The target is a bacterial dihydroorotate dehydrogenase.

Target sequence: MSVIYKICTASEWHEAERSGAYRGSAVDRKDGFIHFSTAEQAAETASKWFAGQHDLVLVAIDGDALGARLKWEPSRGGALFPHLYGELLLQAVLRVDPLPLDTAGRHIFPQAMA

Starting binder sequence: SKERILRRLDERFEEVLPPPEFIVLRSLVRRLAQGYITLEEAFEQLEEQDEEFREQAKQALREVEEELNQ

Modelled complex:
Amino acid sequence: MSVIYKICTASEWHEAERSGAYRGSAVDRKDGFIHFSTAEQAAETASKWFAGQHDLVLVAIDGDALGARLKWEPSRGGALFPHLYGELLLQAVLRVDPLPLDTAGRHIFPQAMA
Amino acid sequence: SKERILRRLDERFEEVLPPPEFIVLRSLVRRLAQGYITLEEAFEQLEEQDEEFREQAKQALREVEEELNQ
Repeated sequence: MSVIYKICTASEWHEAERSGAYRGSAVDRKDGFIHFSTAEQAAETASKWFAGQHDLVLVAIDGDALGARLKWEPSRGGALFPHLYGELLLQAVLRVDPLPLDTAGRHIFPQAMA
Repeated sequence: SKERILRRLDERFEEVLPPPEFIVLRSLVRRLAQGYITLEEAFEQLEEQDEEFREQAKQALREVEEELNQ
């Protein structure tokens, strides 16, 4: 099972839960695909794009459930990042955890990350 | 009954910024009600929570499963 992650606001995620699908952040919609991270990429993503932001969640997703619309494409630094060309259906969600800040302003990741 | 459970969940957790542990519970109740996880799988996802919250959350999840089976 290939586990990938989305970092987003708790408000965005609640709306996705109510509507039945996550359709991406403003950046995702502008780029035309939903940006995900691997477990190894998630901390850098948080520090680079979400620094100091509270009220975030970390959503664990079964990448194998997303099918051919999930593509692994080069991004900053040349590493492959998972991109979903379409909406995220909630049946692919494995777990949802809060992503709080520590006293130094860094996000605290759950121990359950694979 | 699933629709009633999901409607009550939405009403109970309409808060903009719920406490972090309730984000976890809200997700588990919804996924249990939608048939995406079993009760045992939901309990496994509570292991990082403090003992008092785990006991309350487990009881809430059992009640949801009982209502789903009616």

Every structure and binding effect described here is a computational prediction, not a measurement.

Relative to the starting design, F13L makes the predicted interaction with the target weaker. Phe13, in the binder's first helix, only grazes target His14, and the leucine variant cannot be placed reliably. So faint a contact does not explain the loss.

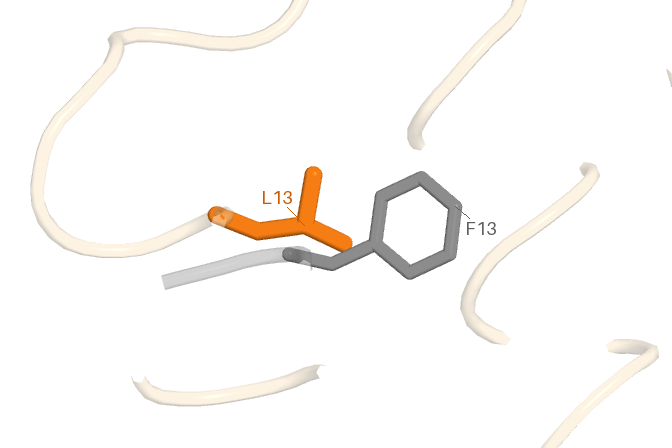
F13L, with no target residue near enough to draw; close-ups show old side chains in gray, new ones in orange and target residues in blue. Each close-up shows one of several predicted models, with close polar atoms joined by dashes; a bond that most other predictions lack is treated as absent in the text.

For I23R, the model expects binding to fall sharply. Ile23, in the binder's second helix, rests against target Val57, while arginine yields no dependable complex. A long, charged side chain probably fits this nonpolar spot poorly.

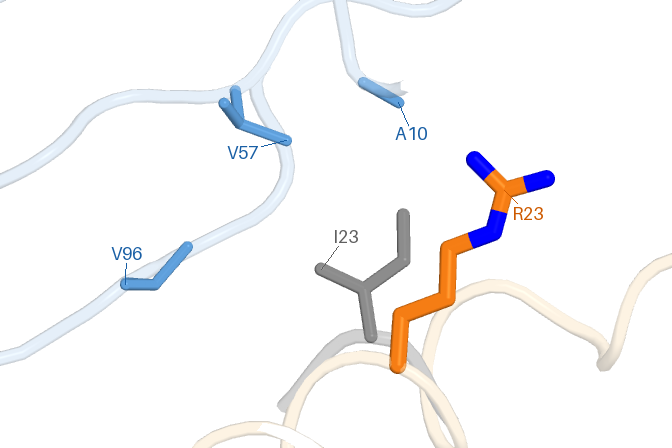
I23R, overlaid on the earlier pose, with target Ala10, Val57 and Val96.

Q45K leaves the design a much weaker predicted binder. Gln45, in the third helix, hydrogen-bonds to the backbone of target Leu94 and lies against target Arg95. With lysine the binding arrangement is uncertain, perhaps because it lacks the amide and brings positive charge beside an arginine.

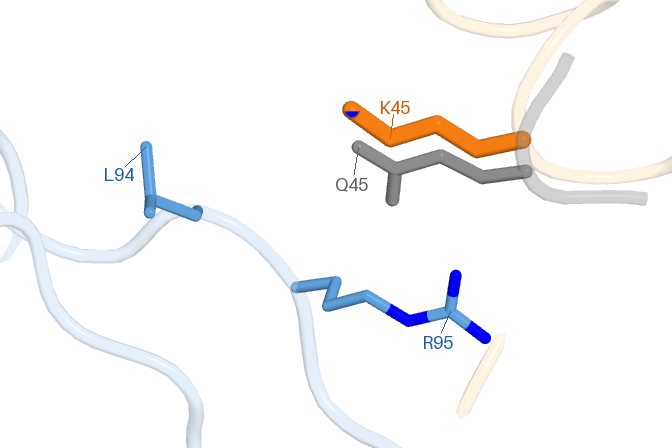
Q45K beside target Leu94 and Arg95.

For the I23W variant, predicted affinity falls steeply. Tryptophan keeps the hydrophobic character of the isoleucine that meets target Val57, yet gives no trustworthy placement. Taken with I23R, this suggests the site has little room for a larger side chain.

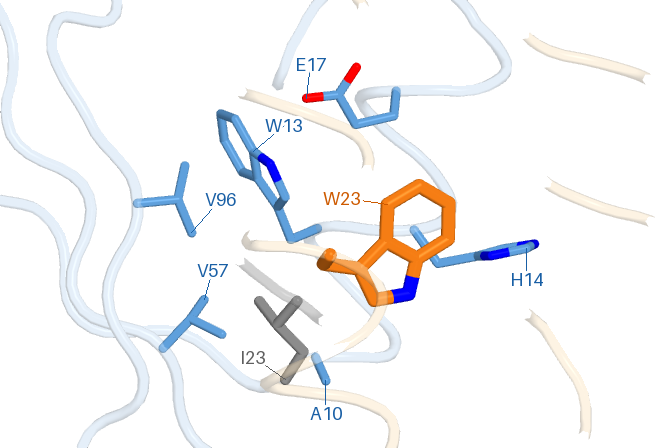
I23W among target Ala10, Trp13, His14, Glu17, Val57 and Val96.

R30Y+R31Q makes the modelled interaction weaker. In the second helix, Arg30 leans on target Glu17 and hydrogen-bonds to its backbone, while Arg31 bonds to the backbone of target Leu94. The variant has no well-defined docking. Losing these long hydrogen-bond donors may be the cause, though their effects cannot be separated.

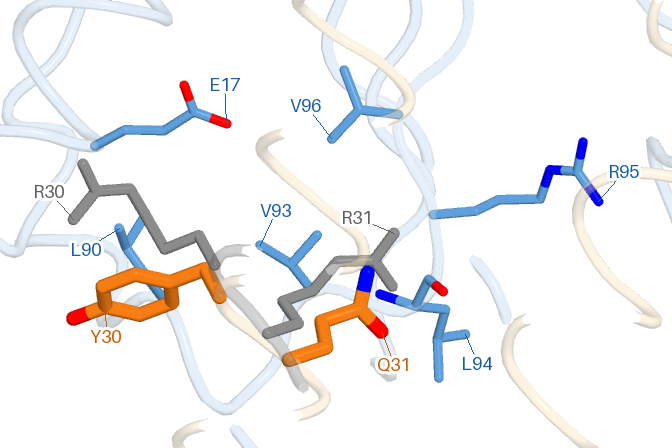
R30Y+R31Q, overlaid on the earlier pose, near target Glu17, Leu90 and Leu94.

For L17I+Q45N, the model expects binding to fall. The binder's loop residue Leu17 sits against target Asp55, and Gln45 reaches the backbone of target Leu94; after the substitutions, the binder's position is unresolved. Asparagine may be too short for that bond, but the branched isoleucine could equally be responsible.

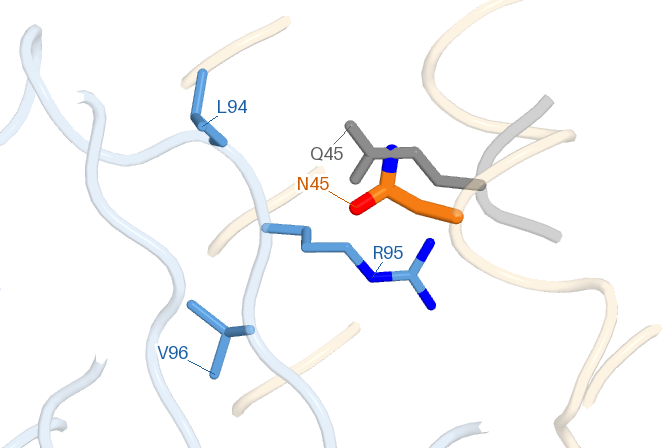
Q45N with target Leu94, Arg95 and Val96.

D10Q+R31I leaves a far weaker predicted binder, with no convincing complex. Asp10, in the first helix, merely brushes target Arg18, whereas Arg31 makes a hydrogen bond to the target's Leu94 backbone that an isoleucine side chain cannot. That makes R31I the likelier cause, although this trial does not isolate it.

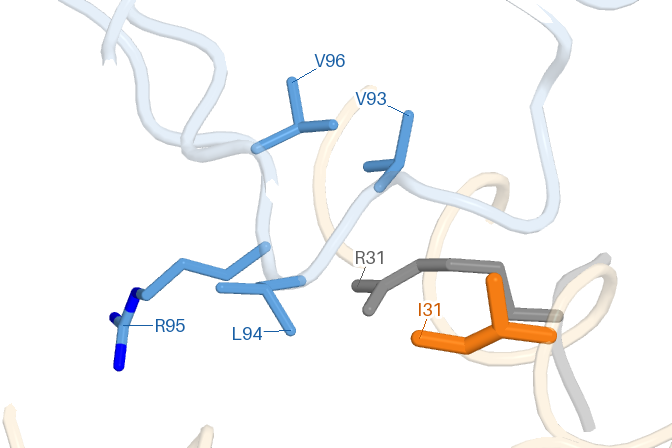
R31I, overlaid on the earlier pose, beside target Val93 through Val96.

For the R31K+E48N variant, predicted affinity rises greatly, and it becomes the working design. Lys31 keeps the bond to the target's Leu94 backbone. In the binder's loop, Glu48 had bonded to the backbone of target Gln111 and Ala112, whereas Asn48 only skims Pro110 and Gln111.

The binder also shifts. Its Pro20 gains contact with target Ala10 and Asp55, and its Ile23 trades Val57 for Ala10. Binder Leu17 leaves Asp55, and binder Arg26 loses its salt bridge to Glu17. The new seating may explain the gain, which cannot be assigned to either substitution alone.

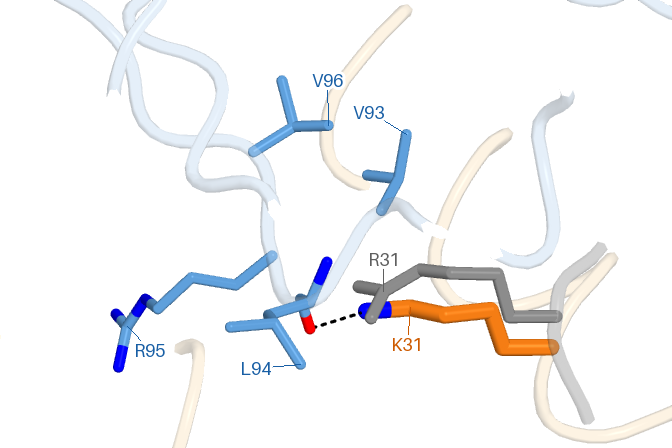
R31K beside target Val93 through Val96.

Relative to the working design, E11R makes the predicted interaction stronger, and it is carried forward. Neither glutamate nor arginine at this first-helix position touches the target consistently, so contacts do not explain the improvement. An effect on the binder's overall charge or fold is possible.

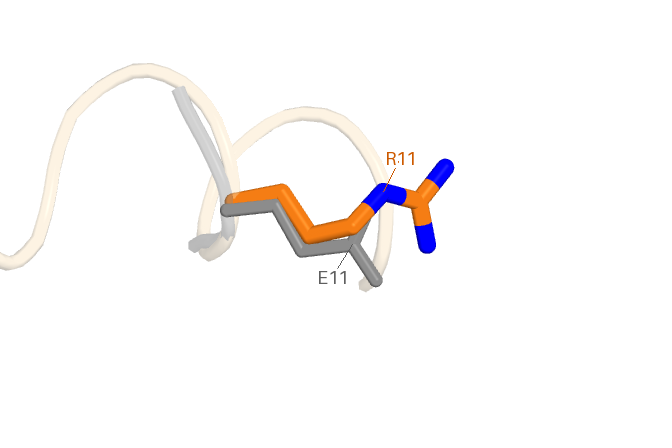
E11R, with no target residue within drawing range.

For P20K, the model expects binding to drop sharply. Pro20, early in the second helix, nestles against target Asp55 and Pro98. Lysine could in principle pair with the aspartate, but the variant finds no reliable placement. Proline's compact, rigid ring seems more valuable here than a complementary charge.

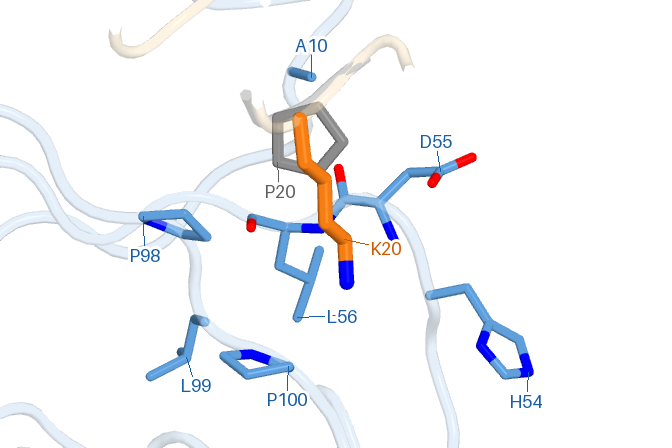
P20K, overlaid on the earlier pose, near target Ala10, Asp55 and Pro98.

P20I leaves the design a weaker predicted binder. Isoleucine keeps proline's contacts and adds target Val57, while binder Glu14 gains a hydrogen bond to target His14 and binder Arg26 engages target Glu17. However, binder Pro19 loses Asp55, and binder Val24 loses Asp97 and Pro98. The extra bulk may lift these neighbors off the target.

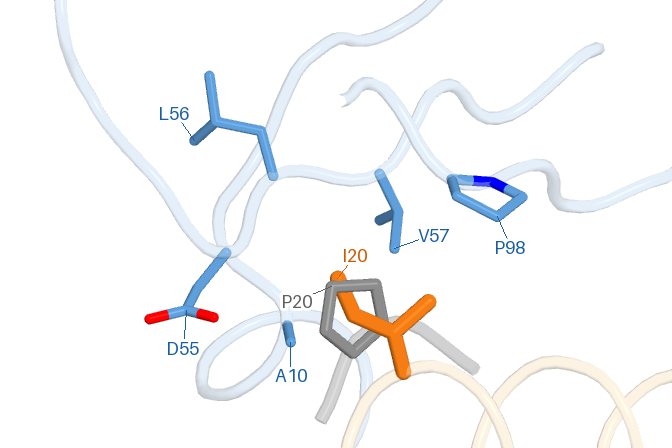
P20I with target Asp55, Val57 and Pro98.

For the E21K variant, predicted affinity falls. Both side chains at this second-helix position only graze target Pro98. Elsewhere, the salt bridge to target Glu17 passes from binder Arg30 to Arg26, Arg30 leaves target Leu90, and binder Ser27 leaves target Val96. The charge reversal appears to act indirectly, by disturbing how the helix sits.

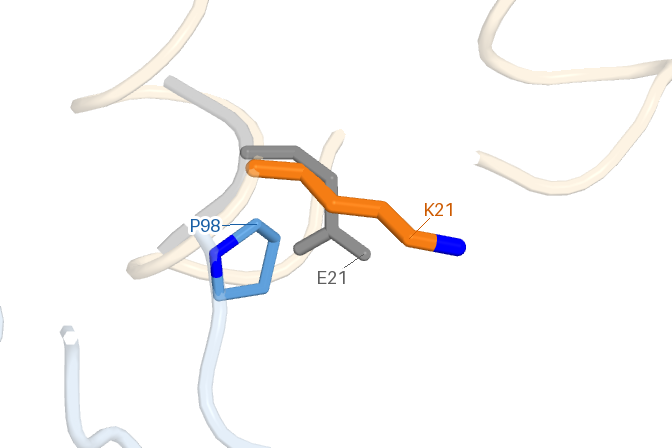
E21K near target Pro98.

K31I makes the modelled interaction much weaker. Lysine's hydrogen bond to the target's Leu94 backbone disappears, and the binder adopts a different pose, with Ile31 against target Trp72 and Leu80. This substitution comes alone, so it supports the idea that a donor at position 31 holds the binder in place.

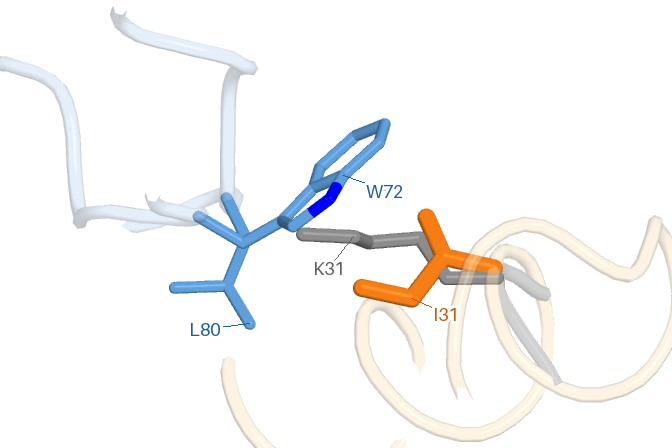
K31I with target Trp72 and Leu80, the previous binder overlaid on the new pose.

For Q49I, the model expects binding to rise substantially, and the substitution joins the working design. This binder loop position lies against target Pro98 before and after, but isoleucine presumably suits the nonpolar ring better than a polar amide does. Salt bridges also form from binder Arg26 to target Glu17 and from binder Glu47 to target Arg95. The gain comes despite binder Ser27 leaving target Val96 and binder Gln45 losing its hydrogen bonds to target Leu94 and Arg95.

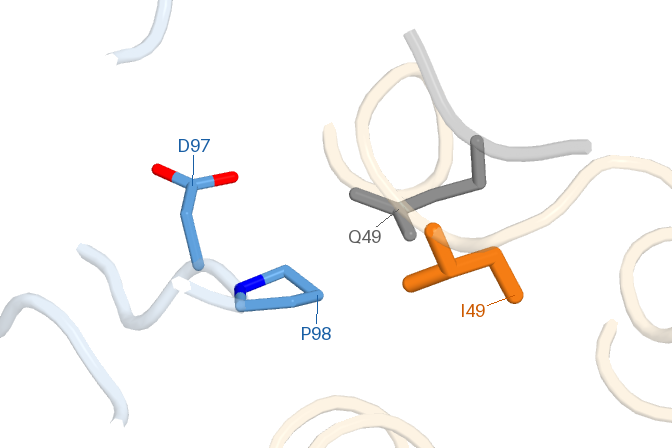
Q49I beside target Asp97 and Pro98.

K31Y+E47R leaves a much weaker predicted binder, whose position on the target is uncertain. Lys31 had bonded to the target's Leu94 backbone, and Glu47, in the third helix, had paired with target Arg95. Tyrosine's stiff ring may misplace its donor, and arginine at 47 would be expected to repel Arg95. Either could account for the result.

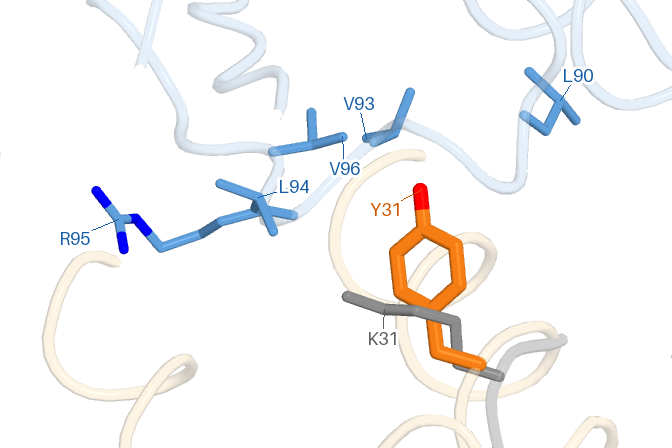
K31Y with target Leu90 and Val93 through Val96.

For the P20W variant, predicted affinity falls steeply. Tryptophan retains proline's contacts with target Asp55 and Pro98 and extends to Pro100. Meanwhile binder Pro19 loses Asp55, and binder Arg26 loses target His14, though it gains a bond to the target's Glu17 backbone. As with isoleucine, a larger residue seems to widen its own contact at the expense of others.

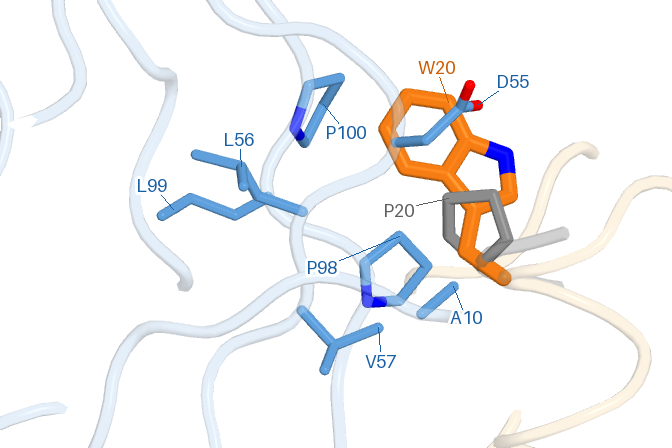
P20W among target Asp55, Pro98 and Pro100.

Relative to the working design, P19R makes the predicted interaction weaker. Pro19, at the start of the second helix, rests on target Asp55, whereas arginine lies on target Ala10 and hydrogen-bonds to Ser11. Binder Glu21 gains contact with target Pro98, and binder Ser27 bonds to target Glu17. However, binder Arg26 and Arg30 no longer lie against Glu17, and Arg30 loses its salt bridge, which probably outweighs those additions.

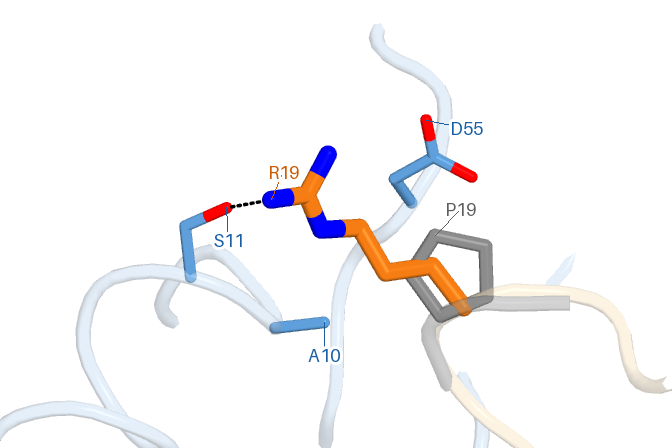
P19R near target Ala10, Ser11 and Asp55.

The best design overall carries E11R+R31K+E48N+Q49I. It is predicted to bind far better than the start, and its interface is modelled with confidence.

Final binder sequence: SKERILRRLDRRFEEVLPPPEFIVLRSLVRKLAQGYITLEEAFEQLENIDEEFREQAKQALREVEEELNQ

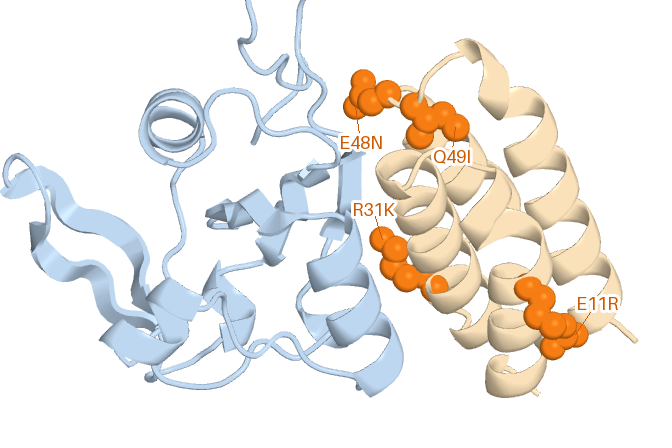
The final complex, with the target pale blue, the binder pale orange and the side chains that differ from the start as orange spheres.

The predictions favor compact nonpolar side chains along the binder's second helix: Pro19 on target Asp55, Pro20 on Asp55 and Pro98, Ile23 on Ala10, Trp13 and His14, and Val24 on Val96 through Pro98. Ile49 adds nonpolar cover for target Pro98, while binder Glu14 and Phe22 lie against target His14.

Around this core, they favor matched charges and well-placed donors. Binder Arg26 and Arg30 pair with target Glu17, and Arg26 also bonds to His14. A long, flexible donor at 31, lysine in the best design, reaches the target's Leu94 backbone. Binder Gln45 and the acidic Glu47 meet target Arg95, and Asn48 bonds to target Asp97. Arginine at 11 is favored without any steady contact.

The predictions argue against larger or charged replacements at binder positions 19, 20 and 23, isoleucine at 31, lysine at 21 or 45, and leucine at 13. They also suggest judging a new contact by what it displaces elsewhere on the interface.